The target is a TetR/AcrR family transcriptional regulator from Bacillota.

Target sequence: MPRFSAGEREIIRQRLMREGERLFAAFGVKKVTVDEIVRATGIAKGTFYTFYPSKEHLYLDIAGNLQLQMWRDMDAFLKEHRALPPRALCKGCFLWMFDELQRYPMLRQADGETADYLYRKLPPEAIEAHTQDDRRELAKLEEFGIRFACGPEIATKALQTLAVAFLNLQQEEADSRQAVMEIILDGVLKELIVDEDH

Starting nanobody, numbered sequentially along the chain: QVQLAESGGGLVQAGGSLRLSCAASGRLSGFWFMGWFRQAPGKERDFVAGIEISTGTTYYADSVKGRFTITRDNYKNTLYLQMDSLKPEDTAVYYCKGLLRGRNSDDDNDVWGQGTLVTVSS

Computed backbone of the complex, before any changes:
């Protein structure tokens, strides 16, 4: 049935991911059409549907792949700065990840309107699986001496809430945004992280 | 790119004091965190003391707590480490480190000084 070998299908899939990312970053998932994606990729529209049921499924696959890259970047940061005190390490990690977000414009543009749109178009299970990866990745912080006083469930939800709030600061000047993030992180991390200096 | 230069190292008797300086070529507010690390012969670089630039929150390794004090002078763009009650175990090359705010063109968000040798004789 498939006219492409497994290797050929992987090449096409990578091309879809690359061109989809470019289009979604430039125009957002709502405005991009399958016709535009297939034209940019150089495939037939019917071939697109052998890979993804919709552009929104492609969007989630791209977003998941970009998030995995950001988690790998986070792991590299933690290894490089492992000698820092745990609270400073955690704060530095989140500040650095927010700066890193500039390398991922599709993820940086993801806001509440994008989330509402995707919830209308996709099964909730697909979106929820994406959210559960945050808990797994944040649990890795304990390998670097970062211990959460309230347990990982509450800590994950607190940090996810902060991430949303910080995305709302993207319109602010960089110096002001940085100062606000540092203040809020200082207050939150004082409560979330067990301070072993006591 | 901002550079860091340490000074104030030297030879001192156990129980003595030294003050290390780390002069930045730019404003300290370009960093969100600065600190001192040390490397004894044959060992890894270990954290000694640090300060968050905006809040002034300080951190100390257990081995130096109560003996060392980190401070900064925003006018002189200089970080200090006052080392009191020195022990032979404090013998090391001391490095100043700064973590830059924002993202540079690559992954080099850290700035290290060249190091200054502290030798504590018994």
């Amino acid at each position: 049935m498939p006219r492409f070998s497994a290797g050929e299908r992987e090449i096409i899939r990578q091309r879809l991911m690359r061109e989809g990312e470019r289009l979604f970053a430039a125009f957002g998932v709502k405005k991009v059409t399958v016709d535009e994606i297939v034209r940019a990729t150089g495939i037939a529209k019917g071939t697109f549907y052998t890979f993804y049921p919709s552009k929104e499924h492609l969007y989630l696959d791209i977003a998941g792949n970009l998030q995995l890259q950001m988690w790998r970047d986070m792991d590299a940061f933690l290894k490089e700065h492992r000698a820092l005190p745990p609270r400073a390490l955690c704060k530095g990690c989140f500040l650095w990840m927010f700066d890193e977000l500039q390398r991922y414009p599709m993820l940086r543009q993801a806001d509440g309107e994008t989330a509402d749109y995707l919830y209308r178009k996709l099964p909730p299970e697909a979106i929820e699986a994406h959210t559960q990866d945050d808990r797994r990745e944040l649990a890795k912080l304990e390998e670097f001496g970062i211990r959460f006083a309230c347990g990982p469930e509450i800590a994950t939800k607190a940090l996810q809430t902060l991430a949303v709030a910080f995305l709302n600061l993207q319109q602010e000047e960089a110096d002001s945004r940085q100062a606000v993030m540092e203040i809020i992180l200082d207050g939150v991390l004082k409560e979330l992280i067990v301070d072993e200096d006591h | 790119q901002v550079q860091l230069a340490e000074s104030g190292g030297g030879l001192v008797q156990a129980g003595g004091s030294l003050r290390l300086s780390c002069a930045a070529s730019g404003r300290l507010s370009g960093f969100w965190f600065m600190g001192w690390f040390r490397q004894a012969p044959g060992k890894e670089r270990d954290f000694v003391a640090g300060i968050e630039i905006s809040t002034g929150t300080t951190y100390y390794a257990d081995s130096v707590k109560g003996r060392f004090t980190i401070t900064r002078d925003n006018y002189k763009n200089t970080l200090y480490l006052q080392m009191d009650s020195l022990k032979p175990e404090d013998t090391a090359v001391y490095y100043c480190k700064g973590l830059l705010r924002g993202r540079n063109s690559d992954d080099d968000n850290d700035v290290w000084g060249q190091g200054t040798l502290v030798t504590v004789s018994s």

Every structure and effect here comes from computation, and none has been measured in the lab.

How does Y59S affect the favourability of binding?

Prediction: It drops sharply. The binder's Tyr59, in CDR2, rests against the target's Pro85 and Ala88, and with serine there the model cannot place the binder reliably. Serine keeps a hydroxyl but loses the ring, which suggests that this small nonpolar patch needs covering. The starting design remains the incumbent, our best so far.

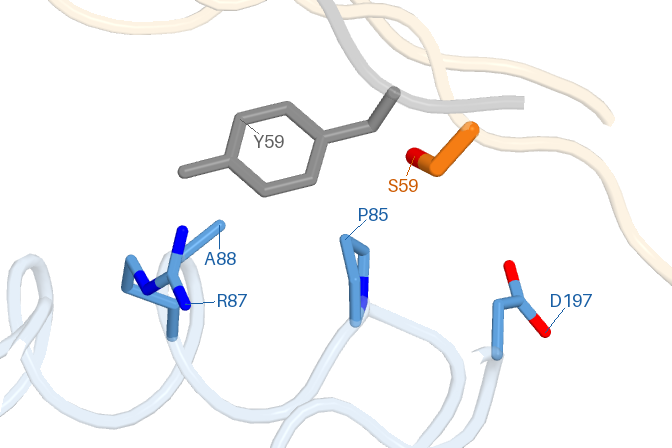
Y59S is shown near Pro85, Arg87 and Ala88, with the old side chain in gray, the new one in orange and target residues in blue. Here and below, any dashes link polar atoms that lie close in one sampled model; the text follows the consensus of the predictions, so the two can differ.

Would E52W + Y59W + R103L help or hurt the interaction?

Prediction: Hurt, badly, with no dependable binding pose. The binder gives up salt bridges from Glu52 in CDR2 to the target's Lys91, and from its own Arg103 in CDR3 to the target's Glu100, while enlarging the ring at 59. Lost charge pairing or crowding could be responsible. None of the three is kept.

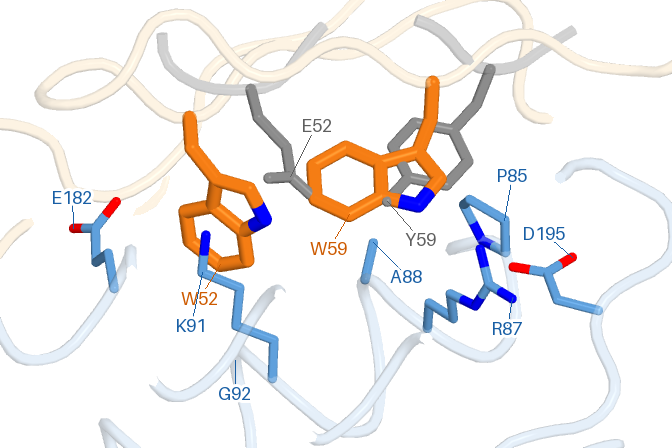
Y59W and E52W are shown with the target's Pro85, Ala88, Lys91 and Glu182.

What is the best estimate for F33I + Y59F: stronger, weaker or preserved binding?

Prediction: Much weaker, and the binder's placement becomes uncertain. In the incumbent, Phe33 of CDR1 lies against the target's Leu84 and Ala88, beside the patch covered by Tyr59. Both replacements are hydrophobic, so greasiness alone seems insufficient. Either the ring at 33 or the hydroxyl at 59 may matter, and both stay.

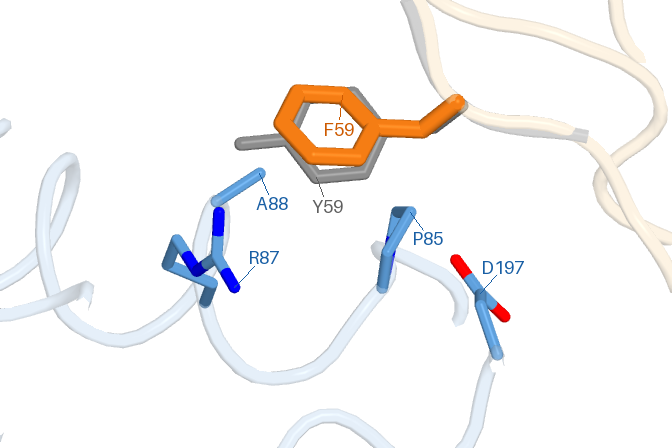
Y59F is laid onto the earlier design's pose, near the target's Pro85, Arg87 and Ala88.

Is binding worse or better with G102A + D110L?

Prediction: Far worse, and no trustworthy pose emerges. In CDR3, Gly102 only grazes the target's Asp99, while Asp110 hydrogen-bonds to the target's His81. Leucine would remove a like-charge encounter with the target's Glu80, but its side chain cannot make that hydrogen bond, which may be the greater cost. The incumbent stands.

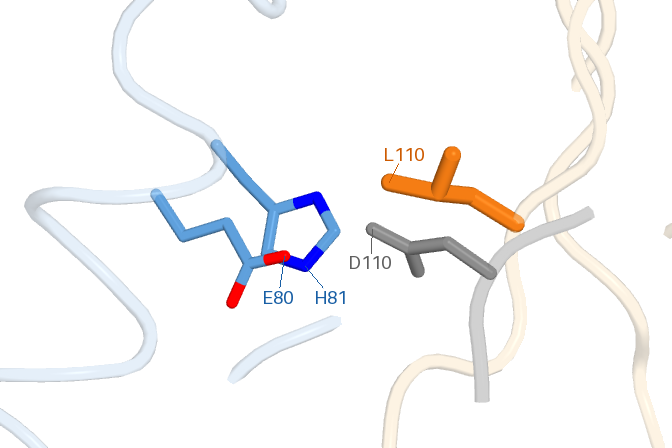
D110L is shown beside the target's Glu80 and His81.

What does L99H + R103W + D110N do to the favourability of binding?

Prediction: It falls steeply, leaving the pose unresolved. These CDR3 substitutions put a polar ring where the binder's Leu99 meets the target's Leu84, remove the positive charge facing the target's Glu100, and neutralize the partner of its His81. Any could be costly, and all are dropped.

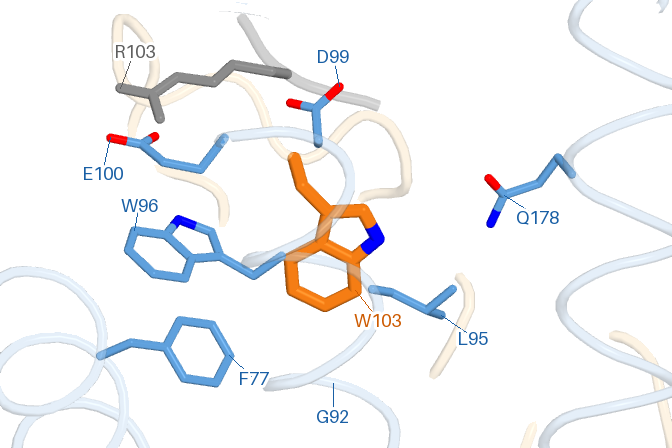
R103W is shown among the target's Phe77, Trp96, Asp99 and Glu100.

Does G102I help or hurt?

Prediction: It helps. Where glycine hardly reached the target's Asp99, isoleucine settles against the target's Ala174 and Asp175. The branched side chain probably fills unused space, and may also stiffen CDR3. Position 102 evidently has room for more than glycine, which points toward D110L in the earlier pair. G102I joins the incumbent.

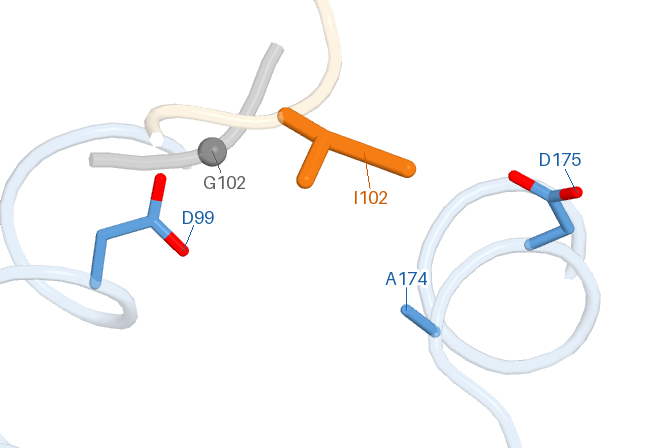
G102I is shown with the target's Asp99, Ala174 and Asp175.

Should we expect W32N + I102Y + D106T to strengthen, weaken or preserve binding?

Prediction: Weaken it greatly, with no reliable pose. The binder's Trp32, in CDR1, spreads across the target's Ala88, Lys91, Gly92 and Leu95, a helical surface that little asparagine could hardly cover. That is a plausible culprit, although tyrosine may also fit poorly at 102. The binder's Asp106 only brushes the target's Arg103. Nothing carries forward.

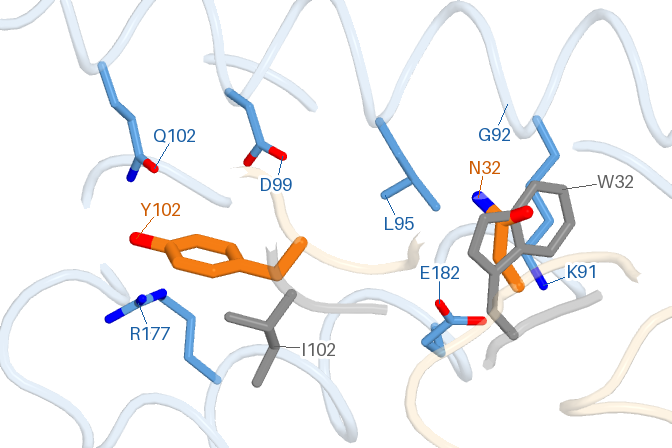
W32N and I102Y are shown with the target's Lys91, Gly92, Leu95 and Asp99.

Is binding better or worse with K97R + R101K?

Prediction: Neither; it is about the same. The binder's residue 97 makes only glancing contact as either lysine or arginine. At 101, in CDR3, lysine still leans on the target's Gln178 but loses arginine's salt bridge to Glu182, and the binder's Ile102 slips off the target's Asp175. That bridge therefore looks dispensable. The incumbent is unchanged.

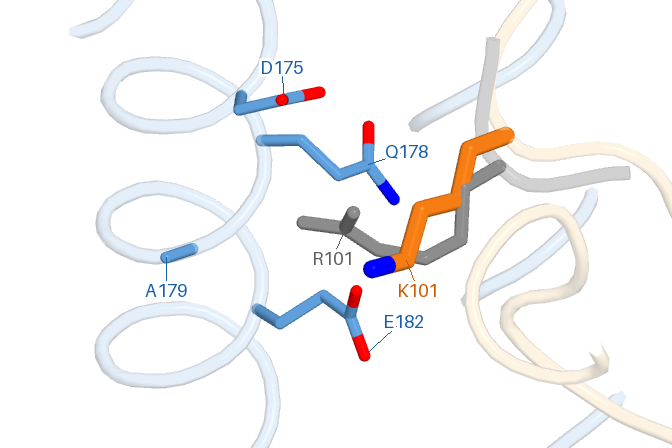
R101K is shown near the target's Asp175, Gln178 and Glu182.

How does the favourability of binding respond to E52D + N109Y?

Prediction: It goes up. The binder's Asp52 preserves the salt bridge to the target's Lys91. In CDR3, Asn109 had no lasting contact, whereas Tyr109 packs against the target's Phe77, His81 and Trp96 and hydrogen-bonds to the backbone of Gly92. A ring among aromatic neighbours is the likelier source of the gain, though it is not tested alone. Elsewhere, the binder's Thr55 gains contact with the target's Asp186, while its Ile102 and Asp110 lose some packing. Both substitutions are kept.

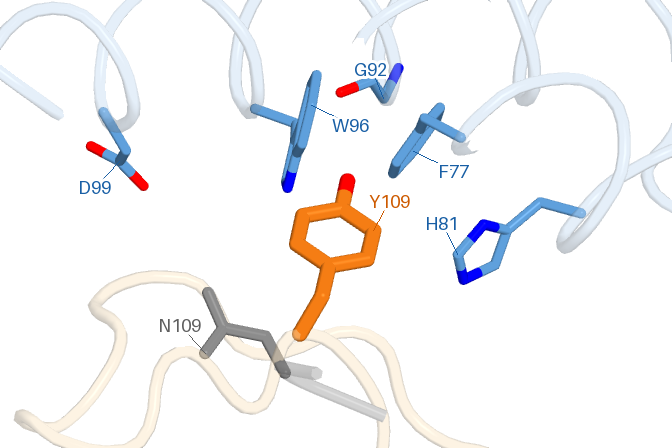
N109Y is shown with the target's Phe77, His81, Gly92 and Trp96.

Would T55L + R101Y help or hurt?

Prediction: Hurt, by a wide margin. The binder's Leu55, in CDR2, sits against the target's Asp186 as threonine did. Its Tyr101 retains the target's Gln178 and Glu182, trades the salt bridge for a hydrogen bond and adds Leu95. A greasy leucine beside a carboxylate may be unfavourable, but the contacts do not explain so large a fall. The incumbent stays.

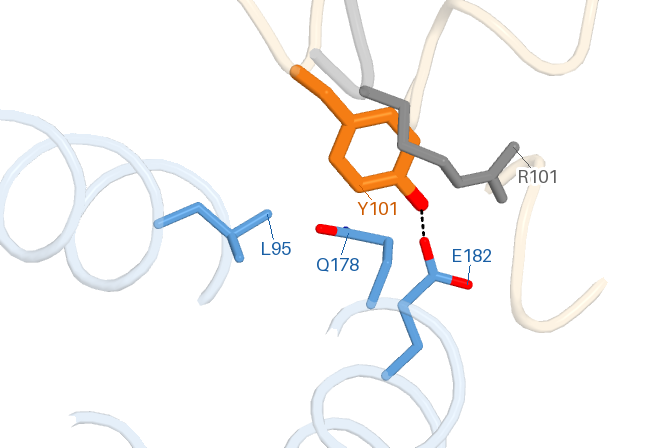
R101Y is shown beside the target's Leu95, Gln178 and Glu182.

By our best estimate, does W32F + D52F + S54Y strengthen, weaken or preserve binding?

Prediction: It weakens it, and the pose shifts. The binder's Phe52 gives up the salt bridge to the target's Lys91 and takes over the surface Trp32 covered, while Phe32 moves toward the target's Trp96. Tyr54, in CDR2, reaches along the target from Asp175 to Glu182, but the binder's Phe33 loses hold of the target's Pro85 and Ala88. The new aromatic packing apparently cannot repay what it displaces, and the set is discarded.

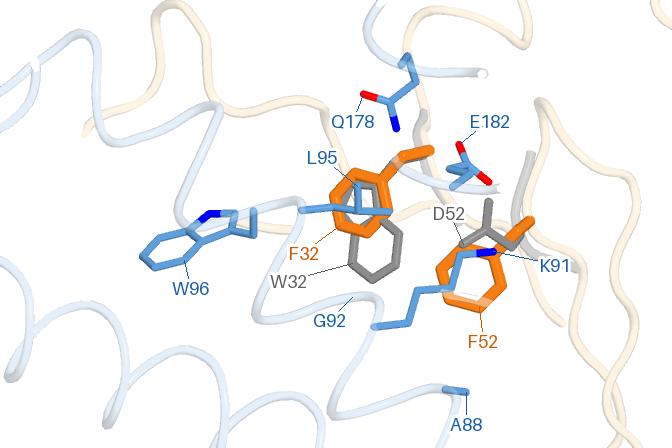
W32F and D52F are shown with the old binder laid onto the new pose, near the target's Ala88, Lys91, Leu95 and Trp96.

Is binding worse or better with D52N + R101S + Y109G?

Prediction: Worse. The binder's Asn52 hydrogen-bonds to the target's Asp186 instead of pairing with Lys91. Its Ser101 keeps Gln178 but loses Glu182, and its Gly109 leaves the target's aromatic patch uncovered. Since the bridge from 101 already seemed expendable, the losses at 52 and 109 are the stronger suspects. The incumbent holds.

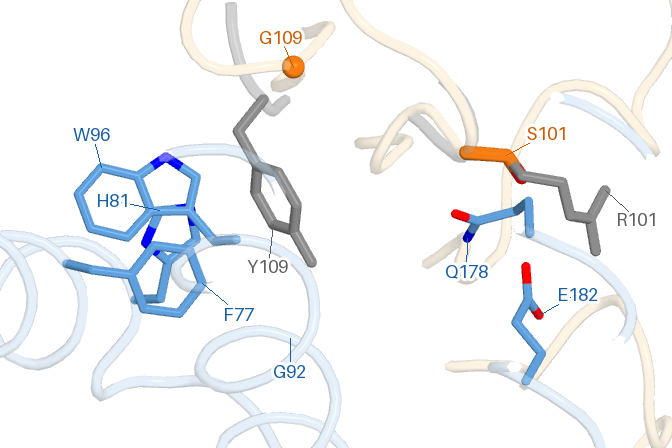
R101S and Y109G are shown with the target's Phe77, His81, Trp96, Gln178 and Glu182.

How is the favourability of binding affected by F33L + R101K?

Prediction: It plunges, and the model finds no convincing pose. Lysine at 101 was tolerated in an earlier pair, so suspicion falls on the binder's Phe33, whose flat ring covers the target's Leu84, Pro85 and Ala88. Leucine may be a poor match for that shape. Neither substitution is adopted.

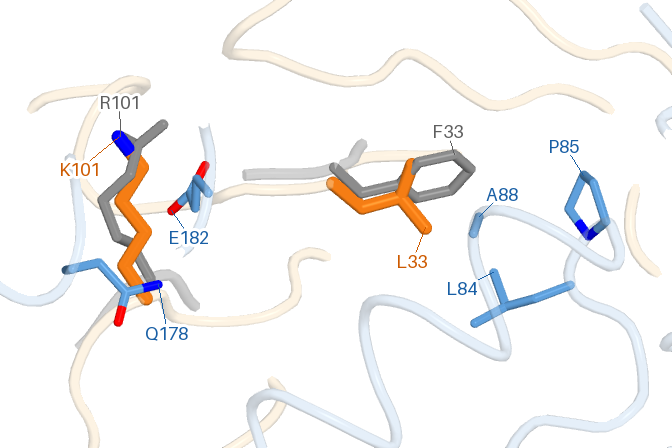
R101K and F33L are shown with the target's Leu84, Pro85, Ala88, Gln178 and Glu182.

Does T55S + R101P + D107G help or hurt the interaction?

Prediction: It helps. The binder's Ser55 eases away from the target's Asp186, and position 107 makes no stable contact before or after. Pro101 keeps the target's Gln178 and releases Glu182, which now hydrogen-bonds to the binder's Ser54. The binder's Ile102 comes to rest on the target's Asp99. Proline and glycine may shape CDR3 more suitably, but the credit cannot be divided. All three enter the incumbent.

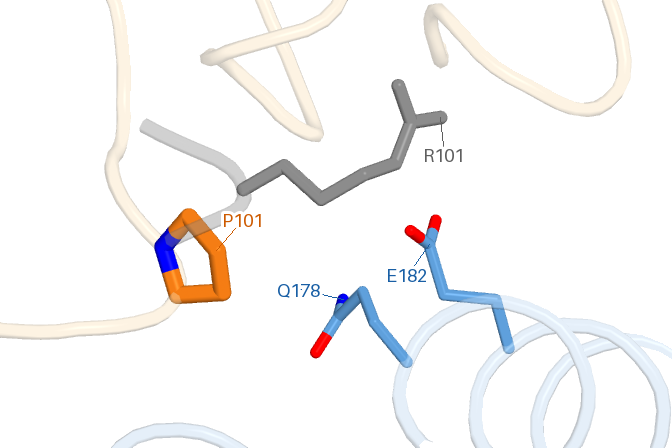
R101P is shown beside the target's Gln178 and Glu182.

Would you estimate that K97N + Y109R strengthens, weakens or preserves binding?

Prediction: Weakens it. The binder's Asn97 loses only a faint touch on the target's His81. In this incumbent, Tyr109 packs on the target's Trp96, Asp99 and Glu100 and hydrogen-bonds to its Asp99, Glu100 and Arg103. Arginine forms salt bridges to both acids and still meets Trp96, yet the design slips. A rigid ring may suit the site better than a flexible cation, though K97N could contribute. Both are dropped.

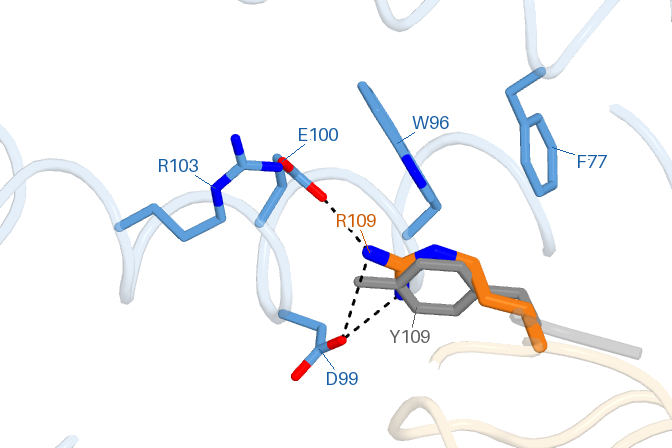
Y109R is shown among the target's Phe77, Trp96, Asp99, Glu100 and Arg103.

The best design overall carries E52D + T55S + R101P + G102I + D107G + N109Y. It is predicted to bind far better than the start, with a confidently modelled interface.

Final sequence: QVQLAESGGGLVQAGGSLRLSCAASGRLSGFWFMGWFRQAPGKERDFVAGIDISSGTTYYADSVKGRFTITRDNYKNTLYLQMDSLKPEDTAVYYCKGLLPIRNSDGDYDVWGQGTLVTVSS

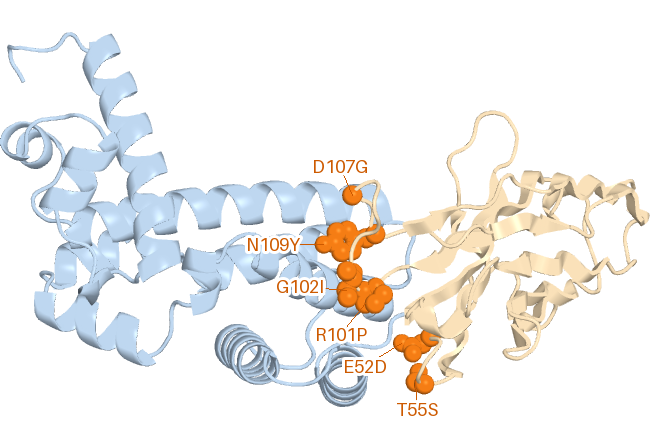
The whole final complex is shown with the target in pale blue, the binder in pale orange and side chains that differ from the start as orange spheres.

So what does this target want? The predictions favor aromatic cover over its stretch from Leu84 to Leu95, supplied by the binder's Trp32, Phe33 and Tyr59 and supported by Leu99 and the framework's Phe37 and Phe47. Around that core, they favor an acid at binder position 52 for the target's Lys91, a small hydrogen-bonding residue at 54 for Glu182, arginine at 103 for Glu100 and aspartate at 110 for His81. In CDR3, they also favor isoleucine at 102 and tyrosine at 109, near the target's Trp96 and Asp99, while 101 can be proline and needs no charge.

The predictions argue against shrinking or swapping the core rings, putting bulky hydrophobic residues at 52, 54 or 55, and assuming that extra contacts or salt bridges mean tighter binding. Only Y59S and G102I are tested alone, so the other preferences are inferred from combinations.